Target, UPF0145 protein AFE_1321 from Acidithiobacillus ferrooxidans: MIVVSSEHIYGETIVTSLGTVSGTAICSRSQAGNFLGKLRAIAGGRMSGYEKIMREARDAAIAEMIADAKKNGADAIVAFRIANGGMTVGDDDEFVEVLAYGTAVQIKKSV

Starting nanobody, numbered sequentially along the chain: EVQLVESGGGVVQPGGSLRLSCVASRIGFRLFLMAWYRQTPGNQRDWLATIDSDGDTEYADSVKGRFTVSRDNAKNTVYLQMNSLRPEDTALYYCRDIISDYWGQGTLVTVSS

Modelled complex:
Amino acid sequence: MIVVSSEHIYGETIVTSLGTVSGTAICSRSQAGNFLGKLRAIAGGRMSGYEKIMREARDAAIAEMIADAKKNGADAIVAFRIANGGMTVGDDDEFVEVLAYGTAVQIKKSV
Amino acid sequence: EVQLVESGGGVVQPGGSLRLSCVASRIGFRLFLMAWYRQTPGNQRDWLATIDSDGDTEYADSVKGRFTVSRDNAKNTVYLQMNSLRPEDTALYYCRDIISDYWGQGTLVTVSS
């Protein structure tokens, strides 16, 4: 599926707008922290482990957005954006949220 | 919601091999950073191996060289190949989606003579 941050796709004609689609991945600090400890011992650095987890979370959010778009019969997603946020739940845990969103569209199909 | 489903467990003699599989219950739910764990009665779940979406792997020392985690992204499946099995490997084996913290119900592996 074509996913672009622009409002148009070069060389394609958008024929239908299907509305906003989104996907979210939420990872708790306690989940990541336990796993990061193992990564630091093997992969050689705290920041390397966090970067890997954040990349995996972003890809998961994008995949969920694409699944939402496919469920609605989309051919592509335009105006794609990512938003990141943090939240604290109770005294003991922080969450990292990754939100992916965009406009699901149908493009004119060739023969 | 999403449920992970492990399969491939069974009874095997010491020195034998088994291959476990892990899939998602929801069609379209993609697997990314995944891990395998095992649990014996009265104990916590022990981490065994991890595989990321690029196929990079990490292993616990207790299974390194005997177990291999792999993935087939076209089938959206993660595997655990277990070789040179020992009675100590008898456990309930779980896969886990690290990002979303989904777990399966587990598949039982019994290694006995």

All structures and binding outcomes here are a model's predictions rather than measurements.

## Mutant 1: R96K

In the starting nanobody, the first reference, Arg96 of CDR3 only grazes the target's Gln31. R96K keeps its positive charge, and the rank is essentially unchanged, so the reference stays. Lys96 finds no lasting contact, suggesting that neither basic side chain contributes much here.

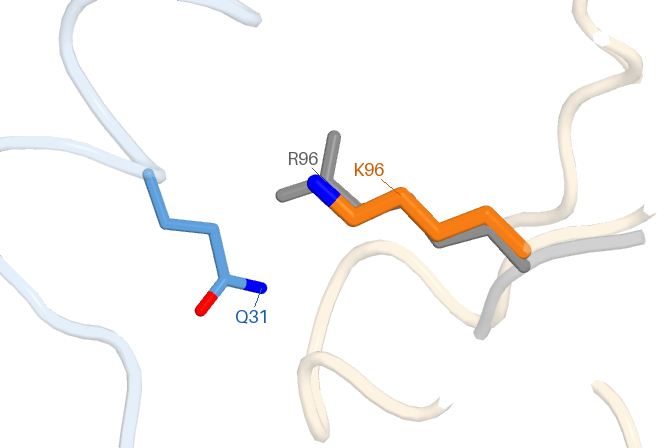
R96K beside target Gln31, with the old side chain in gray, the new one in orange and the target in blue. The close-ups each come from a single predicted structure, whose polar contacts are dashed; the text counts only contacts that most of the models share.

## Mutant 2: F32Q

Phe32 of CDR1 lies against Asp59, Ala60 and Ala63 on a target helix. F32Q trades its ring for a polar amide. The mutant ranks far lower and is dropped. The model cannot place it confidently on the target, probably because the small alanines offer a surface that a broad ring covers better than a flexible glutamine.

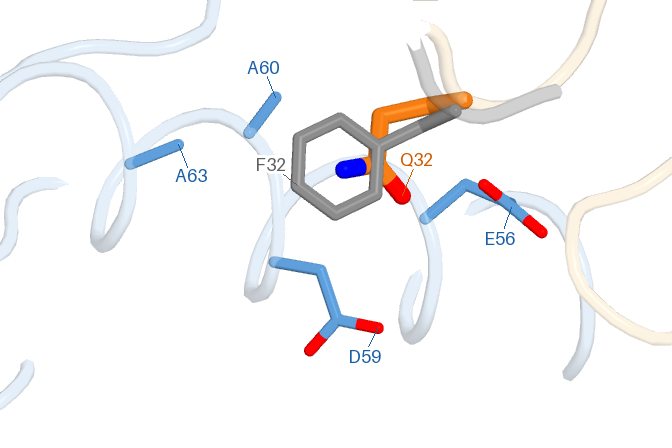
F32Q with target Glu56, Asp59, Ala60 and Ala63.

## Mutant 3: T50M and E58F

In CDR2, T50M lengthens a residue touching the target's Phe35, while E58F replaces an acid resting on the target's Ile42. The predicted effect is positive, and this mutant becomes the reference.

Met50 reaches target Lys38 and Leu39 as well as Phe35, and Phe58 covers Lys38 and Ile42. The binder's Asp54 also gains a salt bridge to target Lys52. Nonpolar side chains seem to suit this greasy helical patch, where even lysine offers a hydrocarbon stem, though neither mutation can be credited alone.

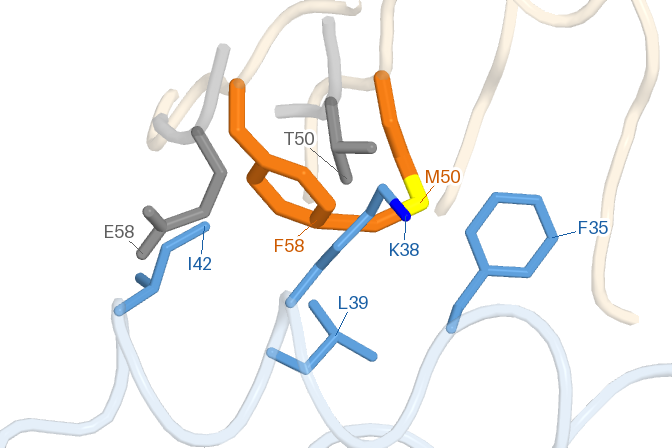
T50M and E58F with target Phe35, Lys38, Leu39 and Ile42.

## Mutant 4: D101G

Asp101 of CDR3 leans on the target's Gln31, and D101G removes its side chain. The mutant ranks about level with the reference and is not adopted. Gly101 hardly reaches Gln31, so the lost packing appears to matter little in this design.

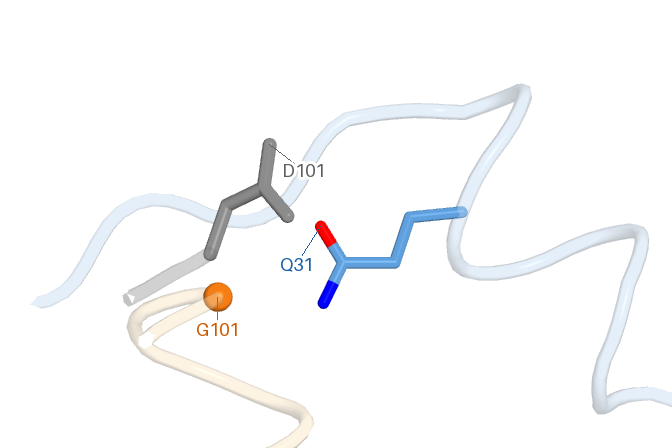
D101G next to target Gln31.

## Mutant 5: G28K, F32Y and I98T

G28K alters a CDR1 glycine that skims target Glu64 and Ala67, and F32Y adds a hydroxyl to the ring over Asp59, Ala60 and Ala63. I98T changes a CDR3 residue that touches target Phe35 and has a backbone hydrogen bond with Gln31.

By the model, the mutant is far less likely to bind, and it is discarded. No reliable bound arrangement emerges. A smaller, polar threonine may cover Phe35 poorly, but any of the three mutations could contribute.

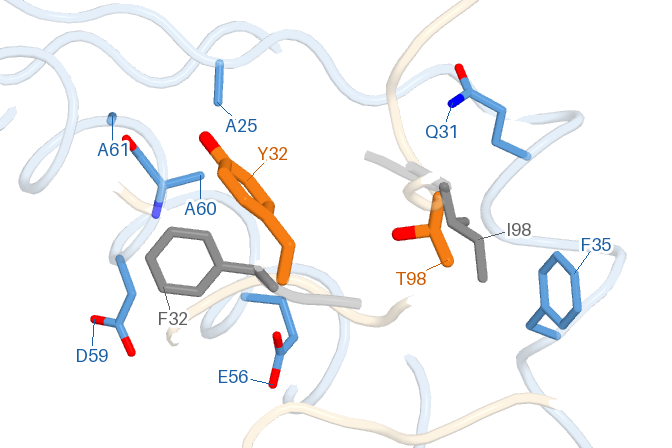
F32Y and I98T laid onto the reference pose, near target Gln31, Phe35, Asp59 and Ala60.

## Mutant 6: D52E and S53Y

Asp52 of CDR2 forms a salt bridge with target Lys52 while sitting near the like-charged Glu56. Its neighbor Ser53 hydrogen-bonds to that glutamate through backbone and side chain. D52E and S53Y enlarge both binder residues.

The pair ranks far worse, leaving the reference in place. With no trustworthy pose to inspect, one can only infer that this polar cluster needs short side chains to keep its geometry.

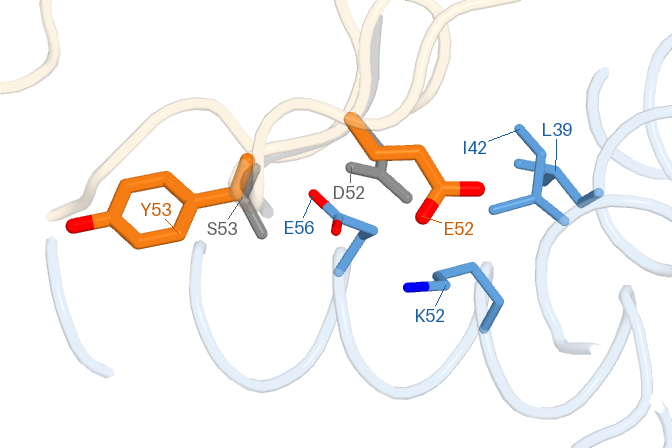
D52E and S53Y overlaid on the reference pose, with target Leu39, Ile42, Lys52 and Glu56.

## Mutant 7: R96L

The binder's Arg96 now brushes target Gln31 and Phe35, and R96L makes it nonpolar. This mutant ranks higher and takes over as the reference. Leu96 settles against Phe35, while the binder's Asp101 switches from packing against Gln31 to hydrogen-bonding with it. Since lysine makes no difference here, the gain plausibly comes from giving the aromatic ring an uncharged, hydrophobic partner.

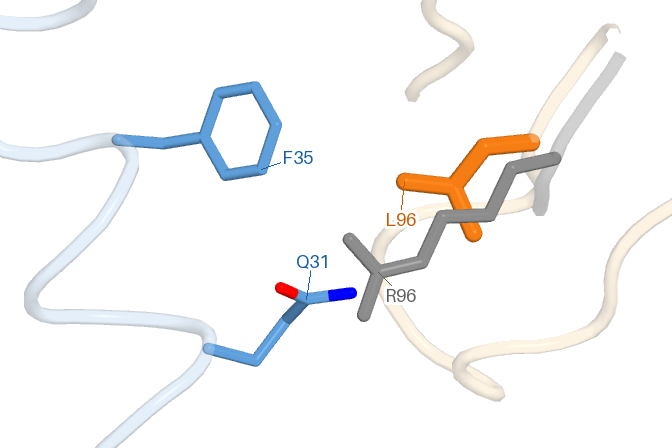
R96L with target Gln31 and Phe35.

## Mutant 8: F29R, D56S and F58L

F29R replaces a CDR1 ring lying against target Glu64. In CDR2, D56S removes an acid beside target Ile42, and F58L trims a residue spanning Lys38, Ala41 and Ile42. The model finds the combination more likely to bind, and all three mutations pass into the reference.

Arg29 forms a salt bridge with Glu64, Ser56 stays on Ile42, and Leu58 keeps Lys38 and Ala41. Other contacts shift: the binder's Asp52 gains target Ile42, for example, and its Leu33 loses a backbone hydrogen bond with target Glu56. Pairing opposite charges and taking a charge off a nonpolar surface could both help, but their shares cannot be separated.

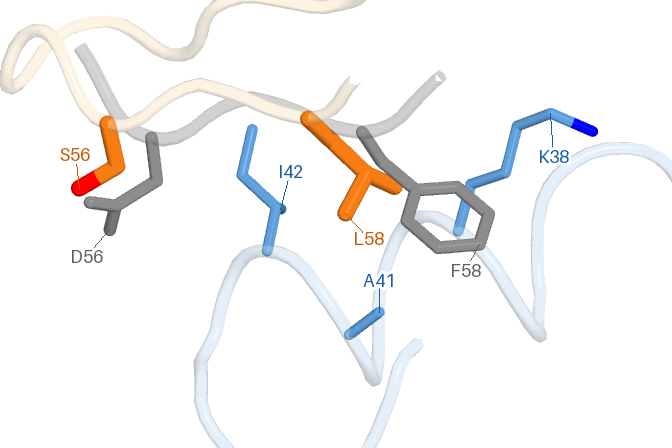
F58L and D56S with target Lys38, Ala41 and Ile42.

## Mutant 9: G28H, L33I and L96T

G28H changes a glycine with no stable target contact. L33I reshapes the CDR1 leucine nestled among target Leu39, Ile53 and Glu56, and L96T replaces the leucine on target Phe35.

The predicted effect is strongly negative, and none is kept. The mutant's placement is uncertain. Isoleucine and threonine both branch close to the backbone and may not reach where leucine does, although the histidine could also matter.

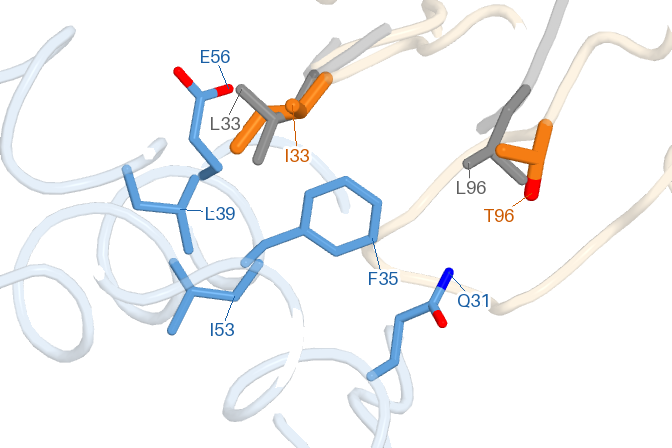
L33I and L96T with target Gln31, Phe35, Leu39, Ile53 and Glu56.

## Mutant 10: L33D and I98L

L33D puts an acid where Leu33 meets target Leu39, Ile53 and Glu56. I98L moves a branch in the residue contacting target Gln31 and Phe35. Ranking far lower, this mutant is set aside, and the model settles on no convincing complex. A carboxylate between hydrophobic residues and another acid is a likely liability, but its effect is not isolated from that of I98L.

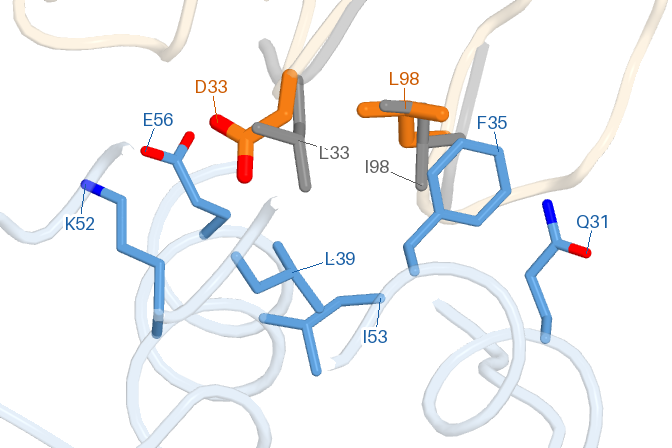
L33D and I98L placed on the reference pose, among target Gln31, Phe35, Leu39, Ile53 and Glu56.

## Mutant 11: S100D

Ser100 of CDR3 makes only glancing contact with Ile26 on a target strand. With S100D, the design ranks far worse, and the reference stands.

Asp100 gains a hydrogen bond to the Ile26 backbone, and the binder's Leu33 recovers its backbone bond with target Glu56. However, Leu33 loses target Ile53, Ser56 leaves target Ile42, and Ile98 loses its backbone bond with target Gln31. Accommodating the aspartate seems to disturb the wider interface, outweighing the local gain.

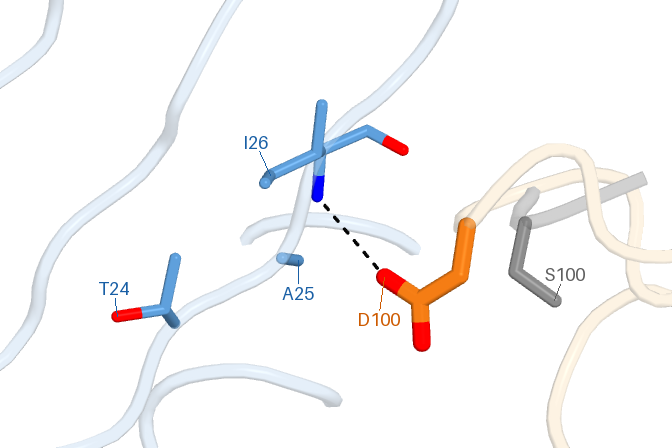
S100D beside target Thr24, Ala25 and Ile26.

## Mutant 12: L33F

L33F enlarges the leucine that contacts target Leu39, Ile53 and Glu56 while keeping it hydrophobic. Binding becomes much less likely, by the model, so leucine stays.

Phe33 touches the same residues, but the binder's Met50 moves from target Leu39 to Phe35, and its Asp52 and Ser56 both come off target Ile42. The ring may be too bulky for this site, nudging CDR2 out of position.

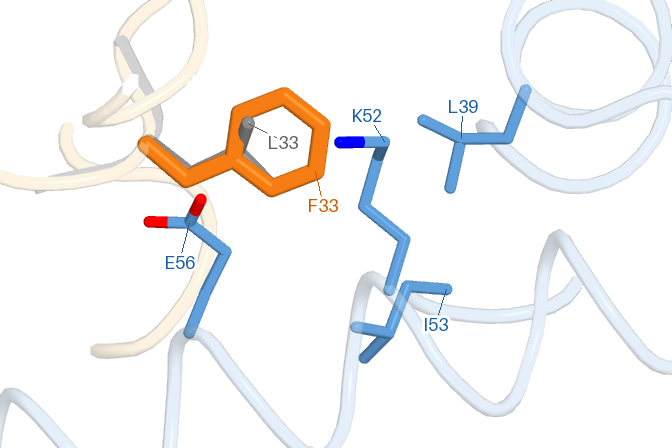
L33F with target Leu39, Lys52, Ile53 and Glu56.

## Mutant 13: I51F, S53H and D101S

I51F enlarges a CDR2 residue at the fringe of target Ile42, and S53H replaces the serine bonded to target Glu56. D101S shortens the aspartate that both touches and hydrogen-bonds to target Gln31.

The mutant ranks far lower and is rejected. It has no dependable pose. Given the earlier tolerance of glycine at position 101, suspicion falls mainly on the added bulk in CDR2.

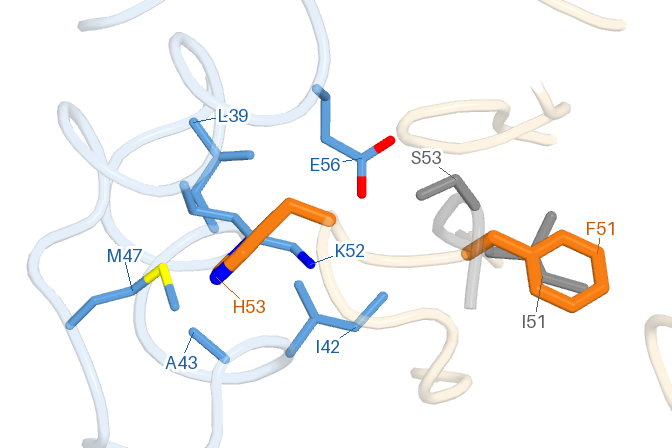
S53H and I51F laid onto the reference pose, with target Leu39, Ile42, Lys52 and Glu56.

## Mutant 14: I51L, D52S and S56L

I51L, D52S and S56L all lie near the target's Ile42, which Ile51 grazes and Asp52 and Ser56 rest against. Asp52 also holds the salt bridge to target Lys52. Together they have a large negative predicted effect and are not retained.

Leu51 makes no lasting contact, Ser52 only skims the target, and Leu56 remains on Ile42. The binder's Asp54 now lies near the like-charged target Glu56, and its Leu33 and Met50 lose target Ile53 and Leu39, respectively. The missing salt bridge is a plausible cause, as is crowding at position 56.

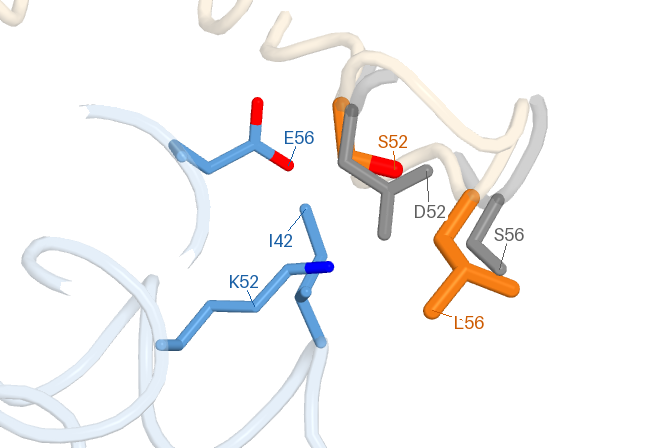
D52S and S56L with target Ile42, Lys52 and Glu56.

## Mutant 15: S56F

S56F swaps the small serine on target Ile42 for an aromatic ring. The result ranks far worse, so serine remains. Phe56 still meets Ile42, but the binder's Met50 loses that residue, and its Leu33 loses target Leu39 and Ile53 despite regaining the backbone bond with Glu56. As may happen with leucine here, extra bulk appears to displace more useful packing.

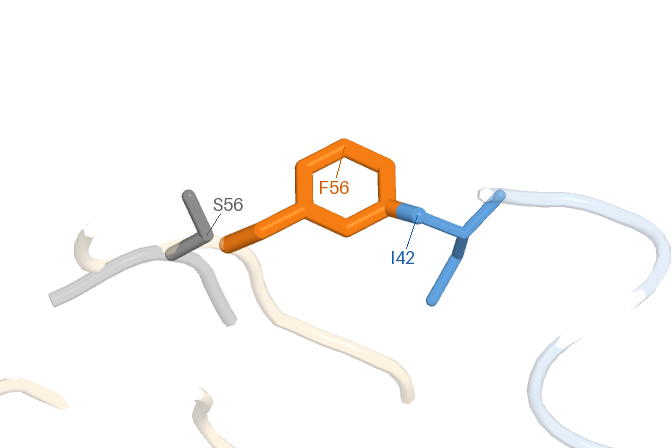
S56F next to target Ile42.

## Mutant 16: I99R

Ile99 of CDR3 sits against target Glu56 and Ala57, and I99R introduces a long, positively charged side chain. The model rates this mutant much less likely to bind, and it goes no further. No clear binding mode is found. Although arginine might in principle pair with Glu56, the space beside Ala57 probably calls for something compact and nonpolar.

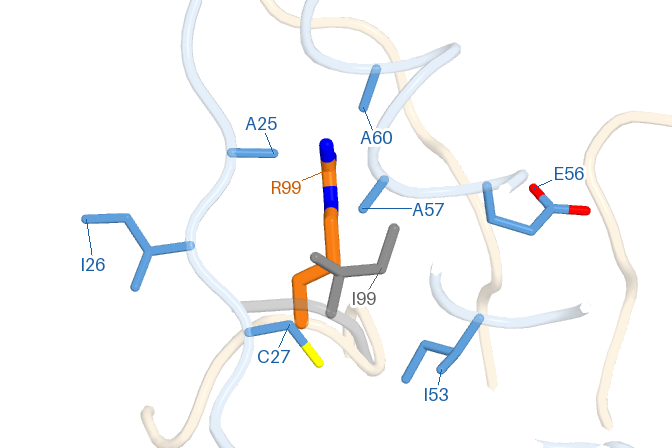
I99R overlaid on the reference pose, near target Ile26, Ile53, Glu56, Ala57 and Ala60.

## Mutant 17: F32Y, D54N and D101N

F32Y again modifies the ring on target Asp59, Ala60 and Ala63. D54N and D101N neutralize two acids, the first just reaching target Lys52 and the second bonded to target Gln31. The mutant ranks lower, and the reference holds.

Tyr32 keeps the ring's contacts and adds a hydrogen bond to the Asp59 backbone. Asn101 preserves the Gln31 interactions, Asn54 has no steady partner, and the binder's Met50 loses target Leu39. These modest changes do not clearly explain the decline.

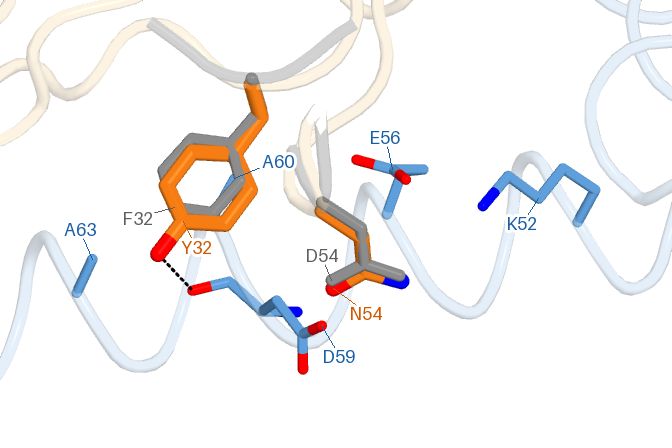
F32Y and D54N with target Lys52, Asp59, Ala60 and Ala63.

## Mutant 18: R29V, F32H and I99H

R29V replaces the arginine paired with target Glu64. F32H and I99H put histidines where Phe32 covers target Asp59, Ala60 and Ala63 and where Ile99 meets target Glu56 and Ala57.

The predicted effect is sharply negative, and the mutations are dropped. The model cannot position this mutant with confidence. Giving up a salt bridge while making two hydrophobic residues more polar could explain this, though the individual costs are unknown.

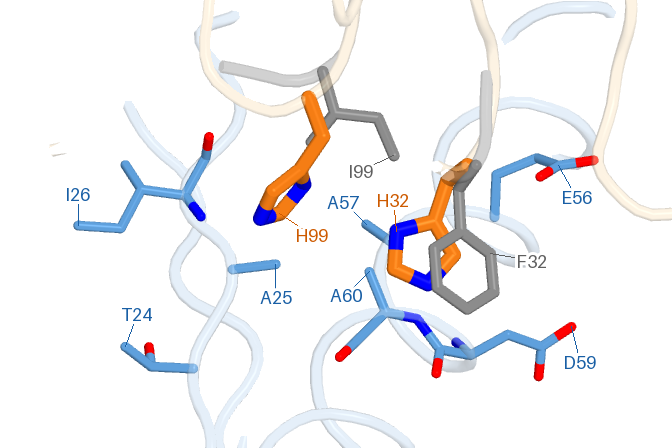
I99H and F32H placed on the reference pose, with target Glu56, Ala57, Asp59 and Ala60.

## Mutant 19: M50V and T57F

M50V shortens the methionine stretching across target Lys38, Leu39 and Ile42, and T57F enlarges a CDR2 residue that brushes Ile42. This pair ranks worse and is not carried forward.

Val50 retains only Ile42, and Phe57 adds no firm contact. The binder's Ser56 also leaves Ile42, and its Ile98 loses the backbone bond with target Gln31. Methionine's reach is probably missed, although T57F may share responsibility.

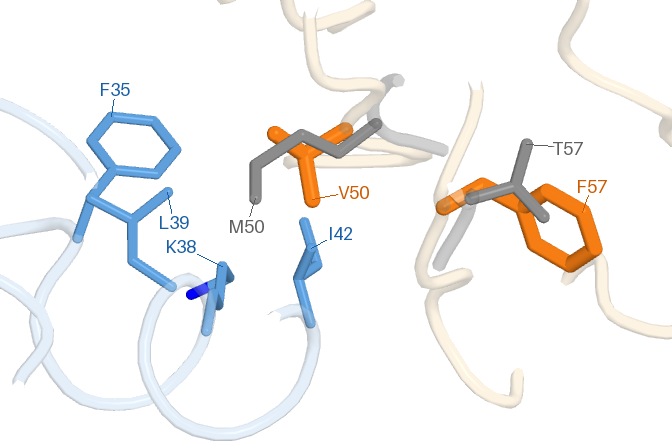
M50V and T57F with target Phe35, Lys38, Leu39 and Ile42.

## The resulting design

The best design overall is mutant 8, which carries F29R, T50M, D56S, E58L and R96L relative to the start. It ranks far higher than the starting nanobody, and the model has moderate confidence in its interface.

Final sequence: EVQLVESGGGVVQPGGSLRLSCVASRIGRRLFLMAWYRQTPGNQRDWLAMIDSDGSTLYADSVKGRFTVSRDNAKNTVYLQMNSLRPEDTALYYCLDIISDYWGQGTLVTVSS

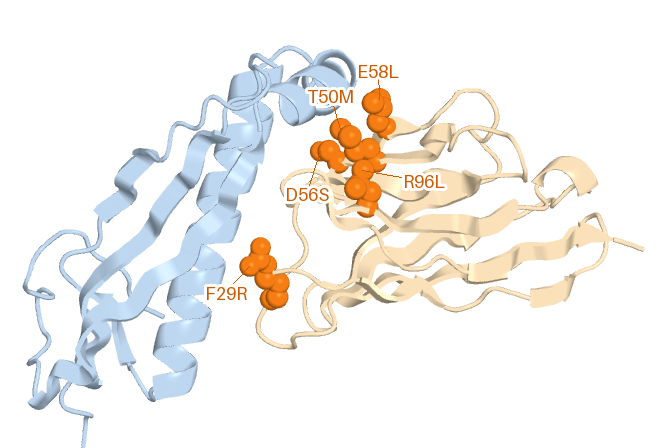
The whole final complex, with the target in pale blue, the binder in pale orange and the side chains that differ from the start as orange spheres.

## What the predictions favor

The predictions favor nonpolar cover for the target's helical surface from Phe35 to Ile42. The binder's Leu96, Ile98 and framework Tyr37 meet Phe35, while its long Met50, Leu58 and framework Trp47 share Lys38, Leu39, Ala41 and Ile42. Along the target's stretch from Ile53 to Ala63, the model prefers leucine at binder position 33, phenylalanine at 32 and isoleucine at 99.

Around this packing, the favored design matches the target's polar groups: Arg29 with target Glu64, Asp52 with target Lys52, and a small Ser53 with target Glu56. Support for these pairings comes from combined mutations, so each is less certain individually.

The changes to avoid are added bulk at binder positions 33 and 56, a polar replacement for the ring at 32, arginine at 99 and aspartate at 100. A new hydrogen bond or a larger hydrophobic group is not expected to improve binding if it unsettles the packing on the target's Leu39, Ile42 and Ile53.